Side-chain swaps in a minibinder against single-stranded DNA-binding protein

The binder covers a surface of single-stranded DNA-binding protein made up of a strand edge with its adjoining loop, a short central helix, a second strand and a helix near the C-terminus. All structures and effects described here come from computation, not from experiment.

Target sequence: MITLKGTVSHLKVLKLSNSPLVYFQLDNQHCLIAKHSLNFLADVENGMQVIVGGQFNSRNQFVAAKYAVLGKTRIMIDMENFQQSHSIS

Starting binder, 75 residues: SEEERRFIEEFAEFAAEKAKEKAKRLLTPEEAAKVRKDSRTLDEAVEEFYRLMVRWLTAMFATGNYDYNEVLLSQ

Structure prediction before any mutation:
């Protein structure tokens, strides 16, 4: 498994399914993610730095199987705001 | 606790609906034209996301580990 780090851009959904096919660029690298891809969409916005783990396919696209956001994810931010709105300490 | 369980379910539902809306916003024009027929398929993906979110939040509260990425990657 190869690990890449970079800034996410050009986030798109190429195909809806029970495992949506999501495209993004990591710096200038074309990337795909299908595993946990709705979580990826929920967690990651353009401009965030992420580390992805996966492998290249025969078309030189990086197929990610894992991801991690450097810093707070969108879900973490939303959860903190949700706690304030719903009075859970 | 019951309070934690309620929070988990309420936030997971909120997050699932938000993720559904984001996925629709980010569809390519070609795939957007198919969304009406594929909306039931998106609902299945959203339901799976909800289940994963409940699992993640439950694990987070049980362990005290709030690092979402660590919990998700450990699955």
């Amino acid at each position: 498994m190869i690990t890449l780090k970079g800034t996410v851009s050009h986030l798109k959904v190429l195909k809806l399914s029970n495992s949506p096919l999501v495209y993004f660029q990591l710096d200038n690298q074309h990337c795909l993610i299908a595993k946990h891809s709705l979580n990826f969409l929920a967690d990651v916005e353009n401009g965030m730095q992420v580390i992805v783990g996966g492998q290249f396919n025969s078309r030189n696209q990086f197929v990610a199987a894992k991801y991690a956001v450097l810093g707070k994810t969108r879900i973490m931010i939303d959860m903190e705001n949700f706690q304030q709105s719903h009075s859970i300490s | 606790s019951e309070e934690e369980r309620r929070f988990i379910e309420e936030f997971a539902e909120f997050a699932a609906e938000k993720a559904k809306e984001k996925a629709k916003r980010l569809l390519t024009p070609e795939e957007a034209a198919k969304v009406r027929k594929d909306s039931r398929t998106l609902d299945e993906a959203v339901e799976e996301f909800y289940r994963l979110m409940v699992r993640w939040l439950t694990a987070m509260f049980a362990t005290g580990n709030y690092d979402y990425n660590e919990v998700l990657l450990s699955q």

Binder helix 1 runs from target Phe82, on the C-terminal helix, to the strand edge at target Val13. Helices 2 and 3 flank target Leu16, helix 3 continues across target Leu38, and helix 4 reaches target Tyr67. Each round makes two swaps in the best design so far, so their effects are judged together.

1. F11R and E31W, placed in the starting design, shift predicted binding very unfavorably. Binder Phe11 had rested against target Ile75, Asp78, Met79 and Phe82, and binder Glu31 had hydrogen-bonded to the backbone of target Leu16. The variant cannot be placed reliably, but a charge in that largely nonpolar patch is a plausible cost.

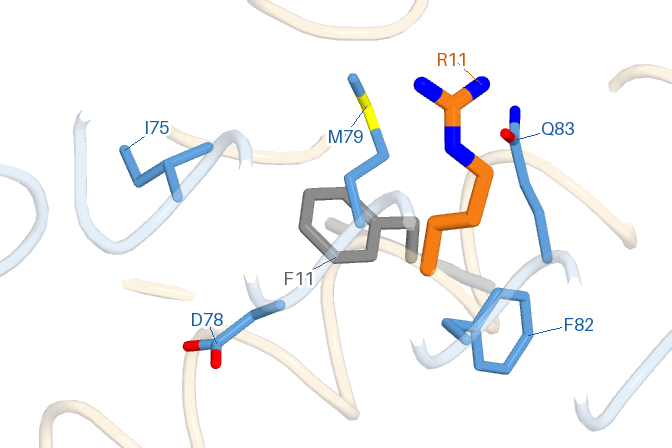
F11R beside target Ile75, Met79 and Phe82, with the old side chain gray, the new one orange and target residues blue. These views use one predicted model apiece and draw its polar contacts as dashes; some don't hold up in repeat predictions, and the text doesn't count them.

2. Predicted engagement of the target by the F11D, L42F variant wanes sharply. Again no dependable binding mode emerges. Aspartate would put a negative charge near target Asp78, while phenylalanine may crowd the spot where binder Leu42 meets target Leu16.

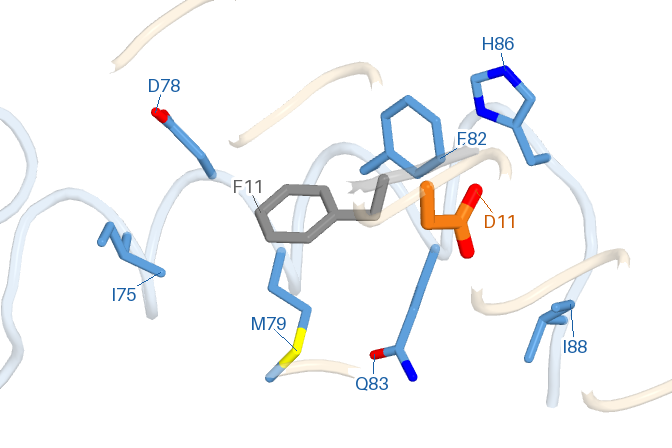
F11D, laid onto the earlier design's pose, near target Asp78, Met79 and Phe82.

3. Introduced into the starting design, T41V and L73Y produce a gain in predicted binding. Binder Val41 keeps its contact with target Ser17 and adds Leu16, a suitable neighbor for a methyl group in place of a hydroxyl. Binder Tyr73 retains target Lys66, reaches His36 and hydrogen-bonds to the backbone of Tyr67. Either swap could help, and both are carried forward.

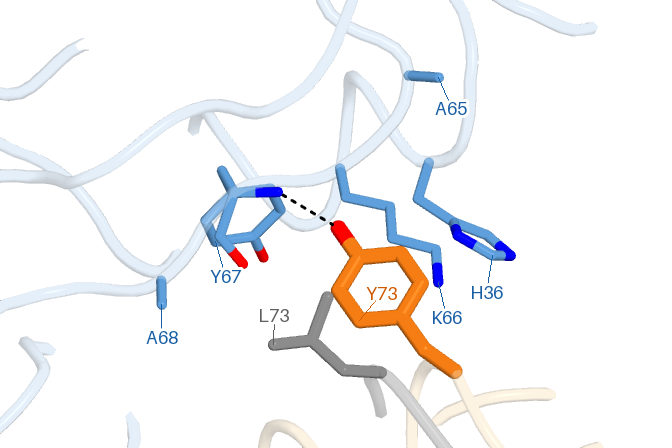
L73Y with target His36, Lys66 and Tyr67.

4. If L26R and V46S are applied, binding is expected to go down steeply. Binder Leu26 had lain against target Lys12 and paired backbones with Val13, while binder Val46 had covered target Leu38. The new arrangement is uncertain, though making two nonpolar contacts polar is a likely cause.

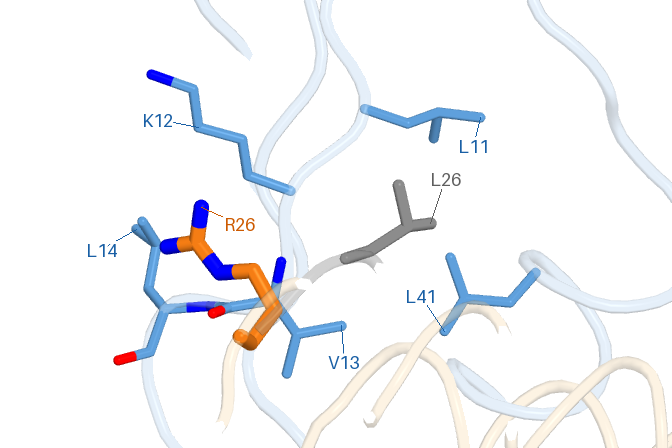
L26R, superimposed on the earlier design's pose, near target Lys12 and Val13.

5. For the L42M, Y68V variant, the modelled interface binds better. Binder Met42 spans target Leu16 and Leu38, where leucine met only Leu16. Binder Val68 only grazes target Asp43, which the tyrosine had leaned on. Methionine's longer, flexible chain may outweigh that loss. Both swaps are kept.

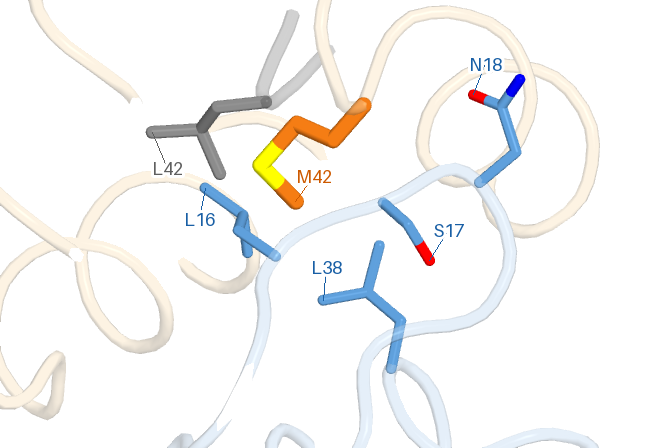
L42M with target Leu16 and Leu38.

6. L26Q and M42N, placed in the best design so far, shift computed binding strongly for the worse. Amides replace binder Leu26, beside target Lys12 and Val13, and binder Met42, between two target leucines. No trustworthy pose results, perhaps because burying polar groups without hydrogen-bond partners is costly.

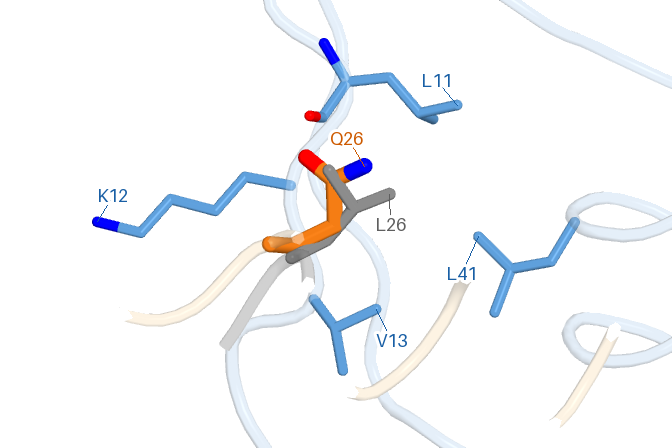
L26Q near target Leu11, Lys12 and Val13.

7. Modelled engagement by the F7I, N69F variant falls off greatly. Binder Phe7 had touched target Met79, Phe82, Gln83 and Ile88, whereas the shorter Ile7 just brushes Phe82. Binder Phe69 makes little contact, like the asparagine before it, so it apparently offers no compensation.

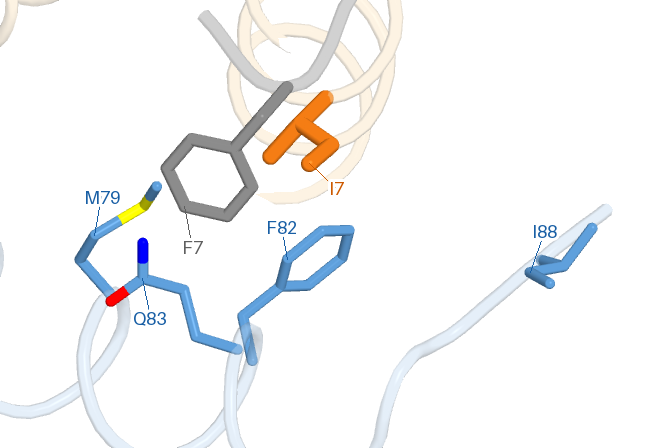
F7I with target Met79, Phe82, Gln83 and Ile88.

8. F11M and L72T produce a large loss in predicted binding. Binder Met11 holds target Met79 and Phe82 but releases Ile75 and Asp78. Binder Thr72 gives up leucine's contacts with target His36, Asn39 and Tyr67. The binder also shifts on the target, possibly because two separate supports loosen together.

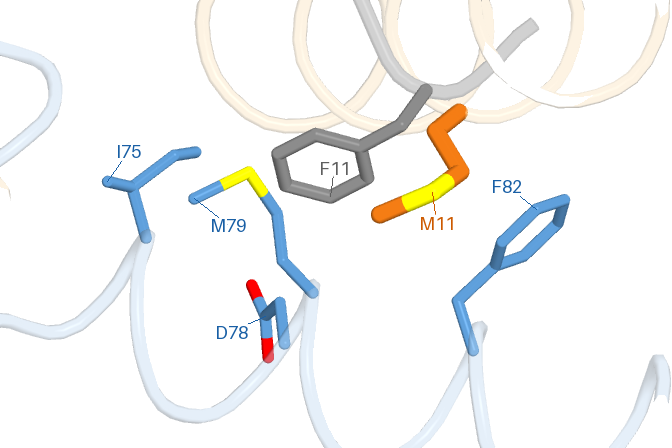
F11M with target Ile75, Asp78, Met79 and Phe82.

9. With L26F and E44H applied, computed binding goes far down. Binder Phe26 preserves the backbone pairing with target Val13, but its packing moves from Val13 toward Leu11. Binder His44 stays against target Asn18 while losing glutamate's side-chain hydrogen bond. These modest changes do not explain so large a drop.

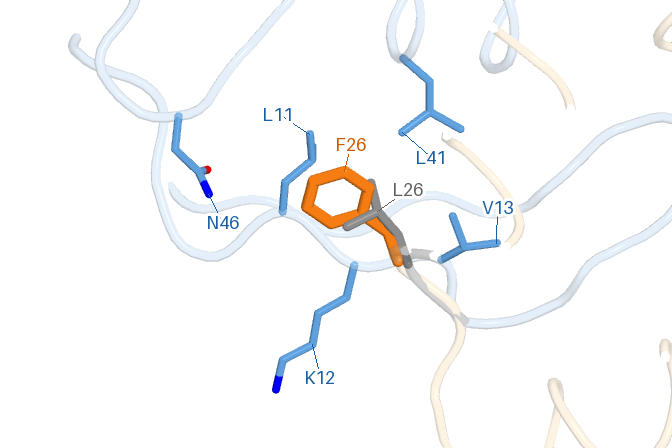
L26F beside target Leu11, Lys12 and Val13.

10. For the E31Y, E44N variant, the interface is predicted to bind much worse. Binder Tyr31 extends beyond target Lys15 to Leu14 and Leu16, with a hydrogen bond to the Leu16 backbone. However, the shorter binder Asn44 scarcely reaches target Asn18, and binder Met42 leaves target Leu38. Those losses may outweigh what the ring adds.

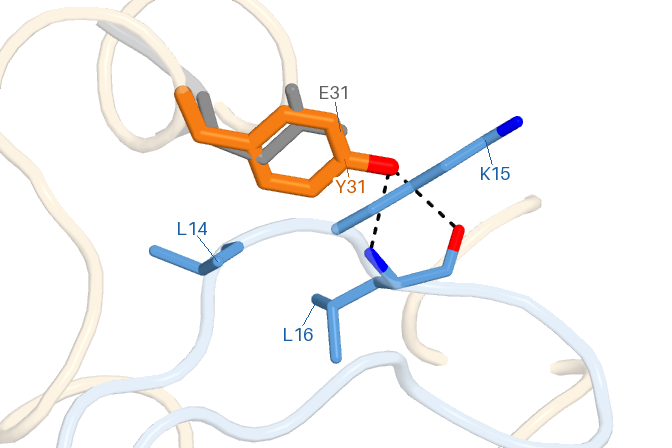
E31Y with target Leu14, Lys15 and Leu16.

11. W56I and V68Y, placed in the best design so far, shift predicted binding favorably. Binder Ile56 gives up tryptophan's contact with target Ile75. The restored binder Tyr68 covers target Ile75, Met76 and Asp43 and hydrogen-bonds to Asn39, its ring and hydroxyl suiting this mixed surface. Since round 5 improved while removing this tyrosine, its value may depend on its neighbors. Both swaps are carried forward.

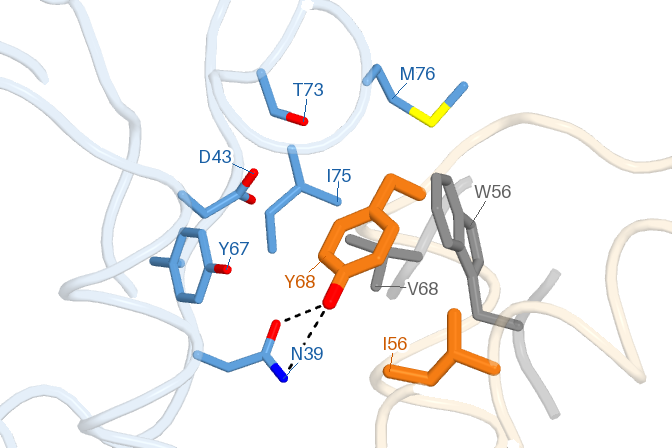
V68Y and W56I with target Asn39, Asp43, Ile75 and Met76.

12. Computed engagement by the F11L, M42L variant wanes. Binder Leu11 keeps target Met79 and Phe82 but loses Ile75 and Asp78, as methionine did. Binder position 42 touches target Leu16 either way. The contacts suggest that a nonpolar chain at position 11 cannot fully replace the broad ring.

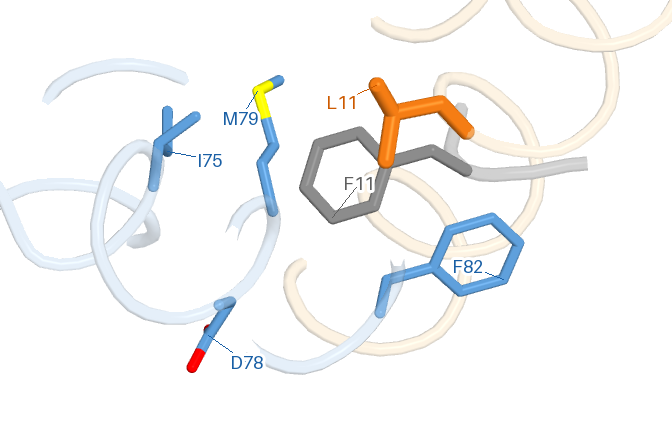
F11L with target Ile75, Asp78, Met79 and Phe82.

13. Introduced together, E31D and Y73V produce a large loss in modelled binding. Binder Asp31, one carbon shorter than glutamate, loses the hydrogen bond to the backbone of target Leu16. Binder Val73 loses the bond to the backbone of target Tyr67, along with packing against His36 and Lys66. Both side chains seem too short.

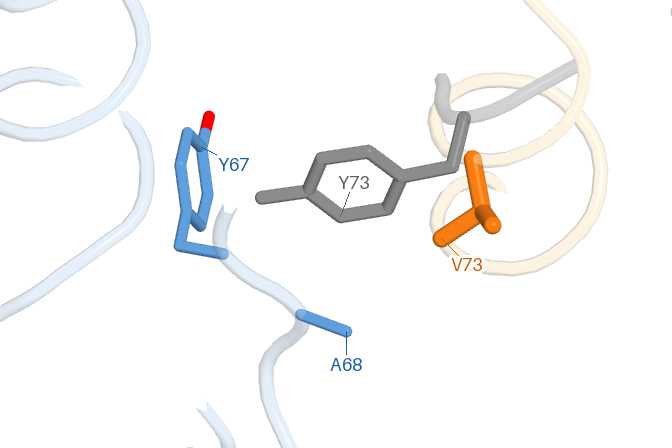
Y73V near target Tyr67 and Ala68, with the old binder laid onto the new pose.

14. If A45T and F49I are applied, binding is expected to go down. Binder Thr45 gains contact with target Leu16 and a hydrogen bond to the Ser17 backbone, where alanine did little. Binder Ile49 keeps target Leu38 but drops Asn39 and Ala42, and that lost coverage of the central helix probably matters more.

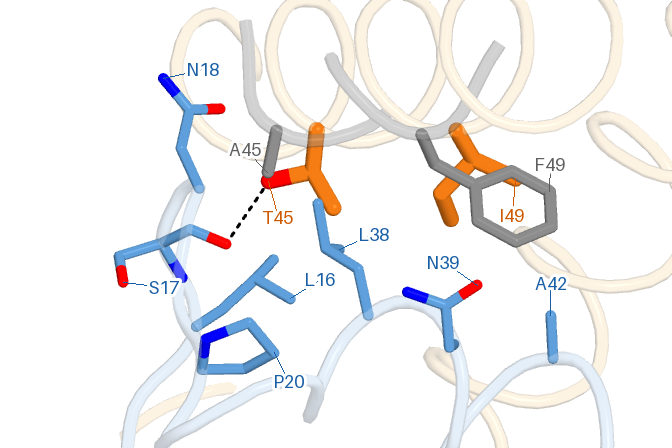
A45T and F49I with target Leu16, Ser17, Leu38, Asn39 and Ala42.

15. For the E10V, E31M variant, the modelled interface binds about the same. Binder Val10 meets target Phe82, as glutamate did. Binder Met31 trades the hydrogen bond to target Leu16 for added packing against Val13 and Leu14, perhaps an even exchange. Neither swap is kept.

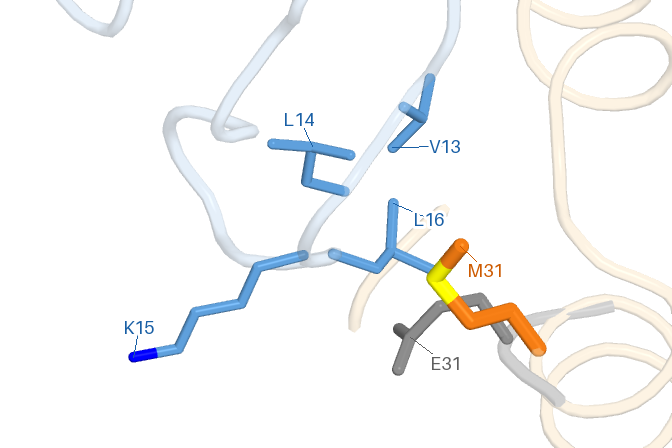
E31M with target Val13, Leu14, Lys15 and Leu16.

16. F14Y and I56R shift predicted binding unfavorably. Binder Tyr14 stays on target Phe82. Binder Arg56 gains a hydrogen bond to target Asn39 and a salt bridge with Asp43, yet binder Tyr68 loses packing against target Asn39 and Ile75. The arginine may be competing with the tyrosine for the same surface.

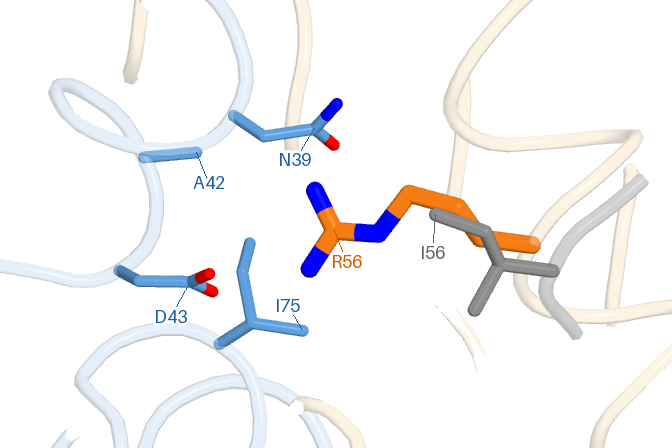
I56R with target Asn39, Asp43 and Ile75.

The best design overall comes from round 11. It differs from the start by T41V, L42M, W56I and L73Y, and is predicted to bind far better, with a confidently modelled interface.

Final sequence: SEEERRFIEEFAEFAAEKAKEKAKRLLTPEEAAKVRKDSRVMDEAVEEFYRLMVRILTAMFATGNYDYNEVLYSQ

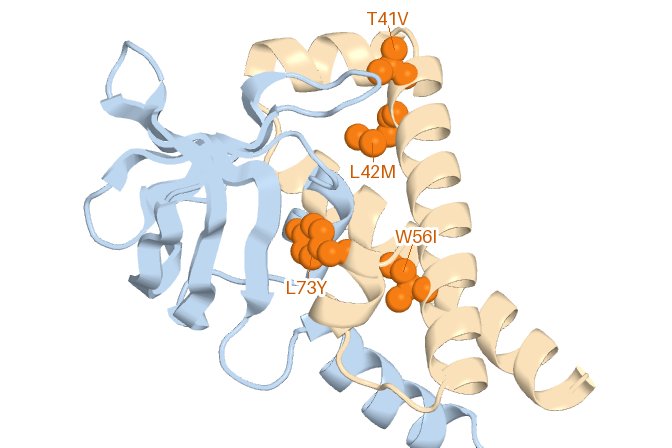
The whole final complex, with the target pale blue, the binder pale orange and side chains that differ from the start as orange spheres.

Because the swaps came in pairs, preferences at single positions are inferences. The predictions favor phenylalanine at binder positions 7 and 11, over the helix bearing target Met79 and Phe82, and at 49, over target Leu38 and Ala42. They favor nonpolar side chains along the strand edge and loop: binder Leu26 near target Val13, and binder Val41 and Met42 on target Leu16. On the more polar surface around target His36, Asn39 and Tyr67, they favor binder Leu72 with tyrosines at 68 and 73, which both pack and hydrogen-bond.

Binder positions 10 and 31 tolerate valine and methionine together, while Glu44 and Ile56 appear best retained. The predictions disfavor charged or polar groups on the nonpolar patches, smaller replacements for the rings at 7, 11, 49 and 73, and new polar contacts gained at the expense of existing packing.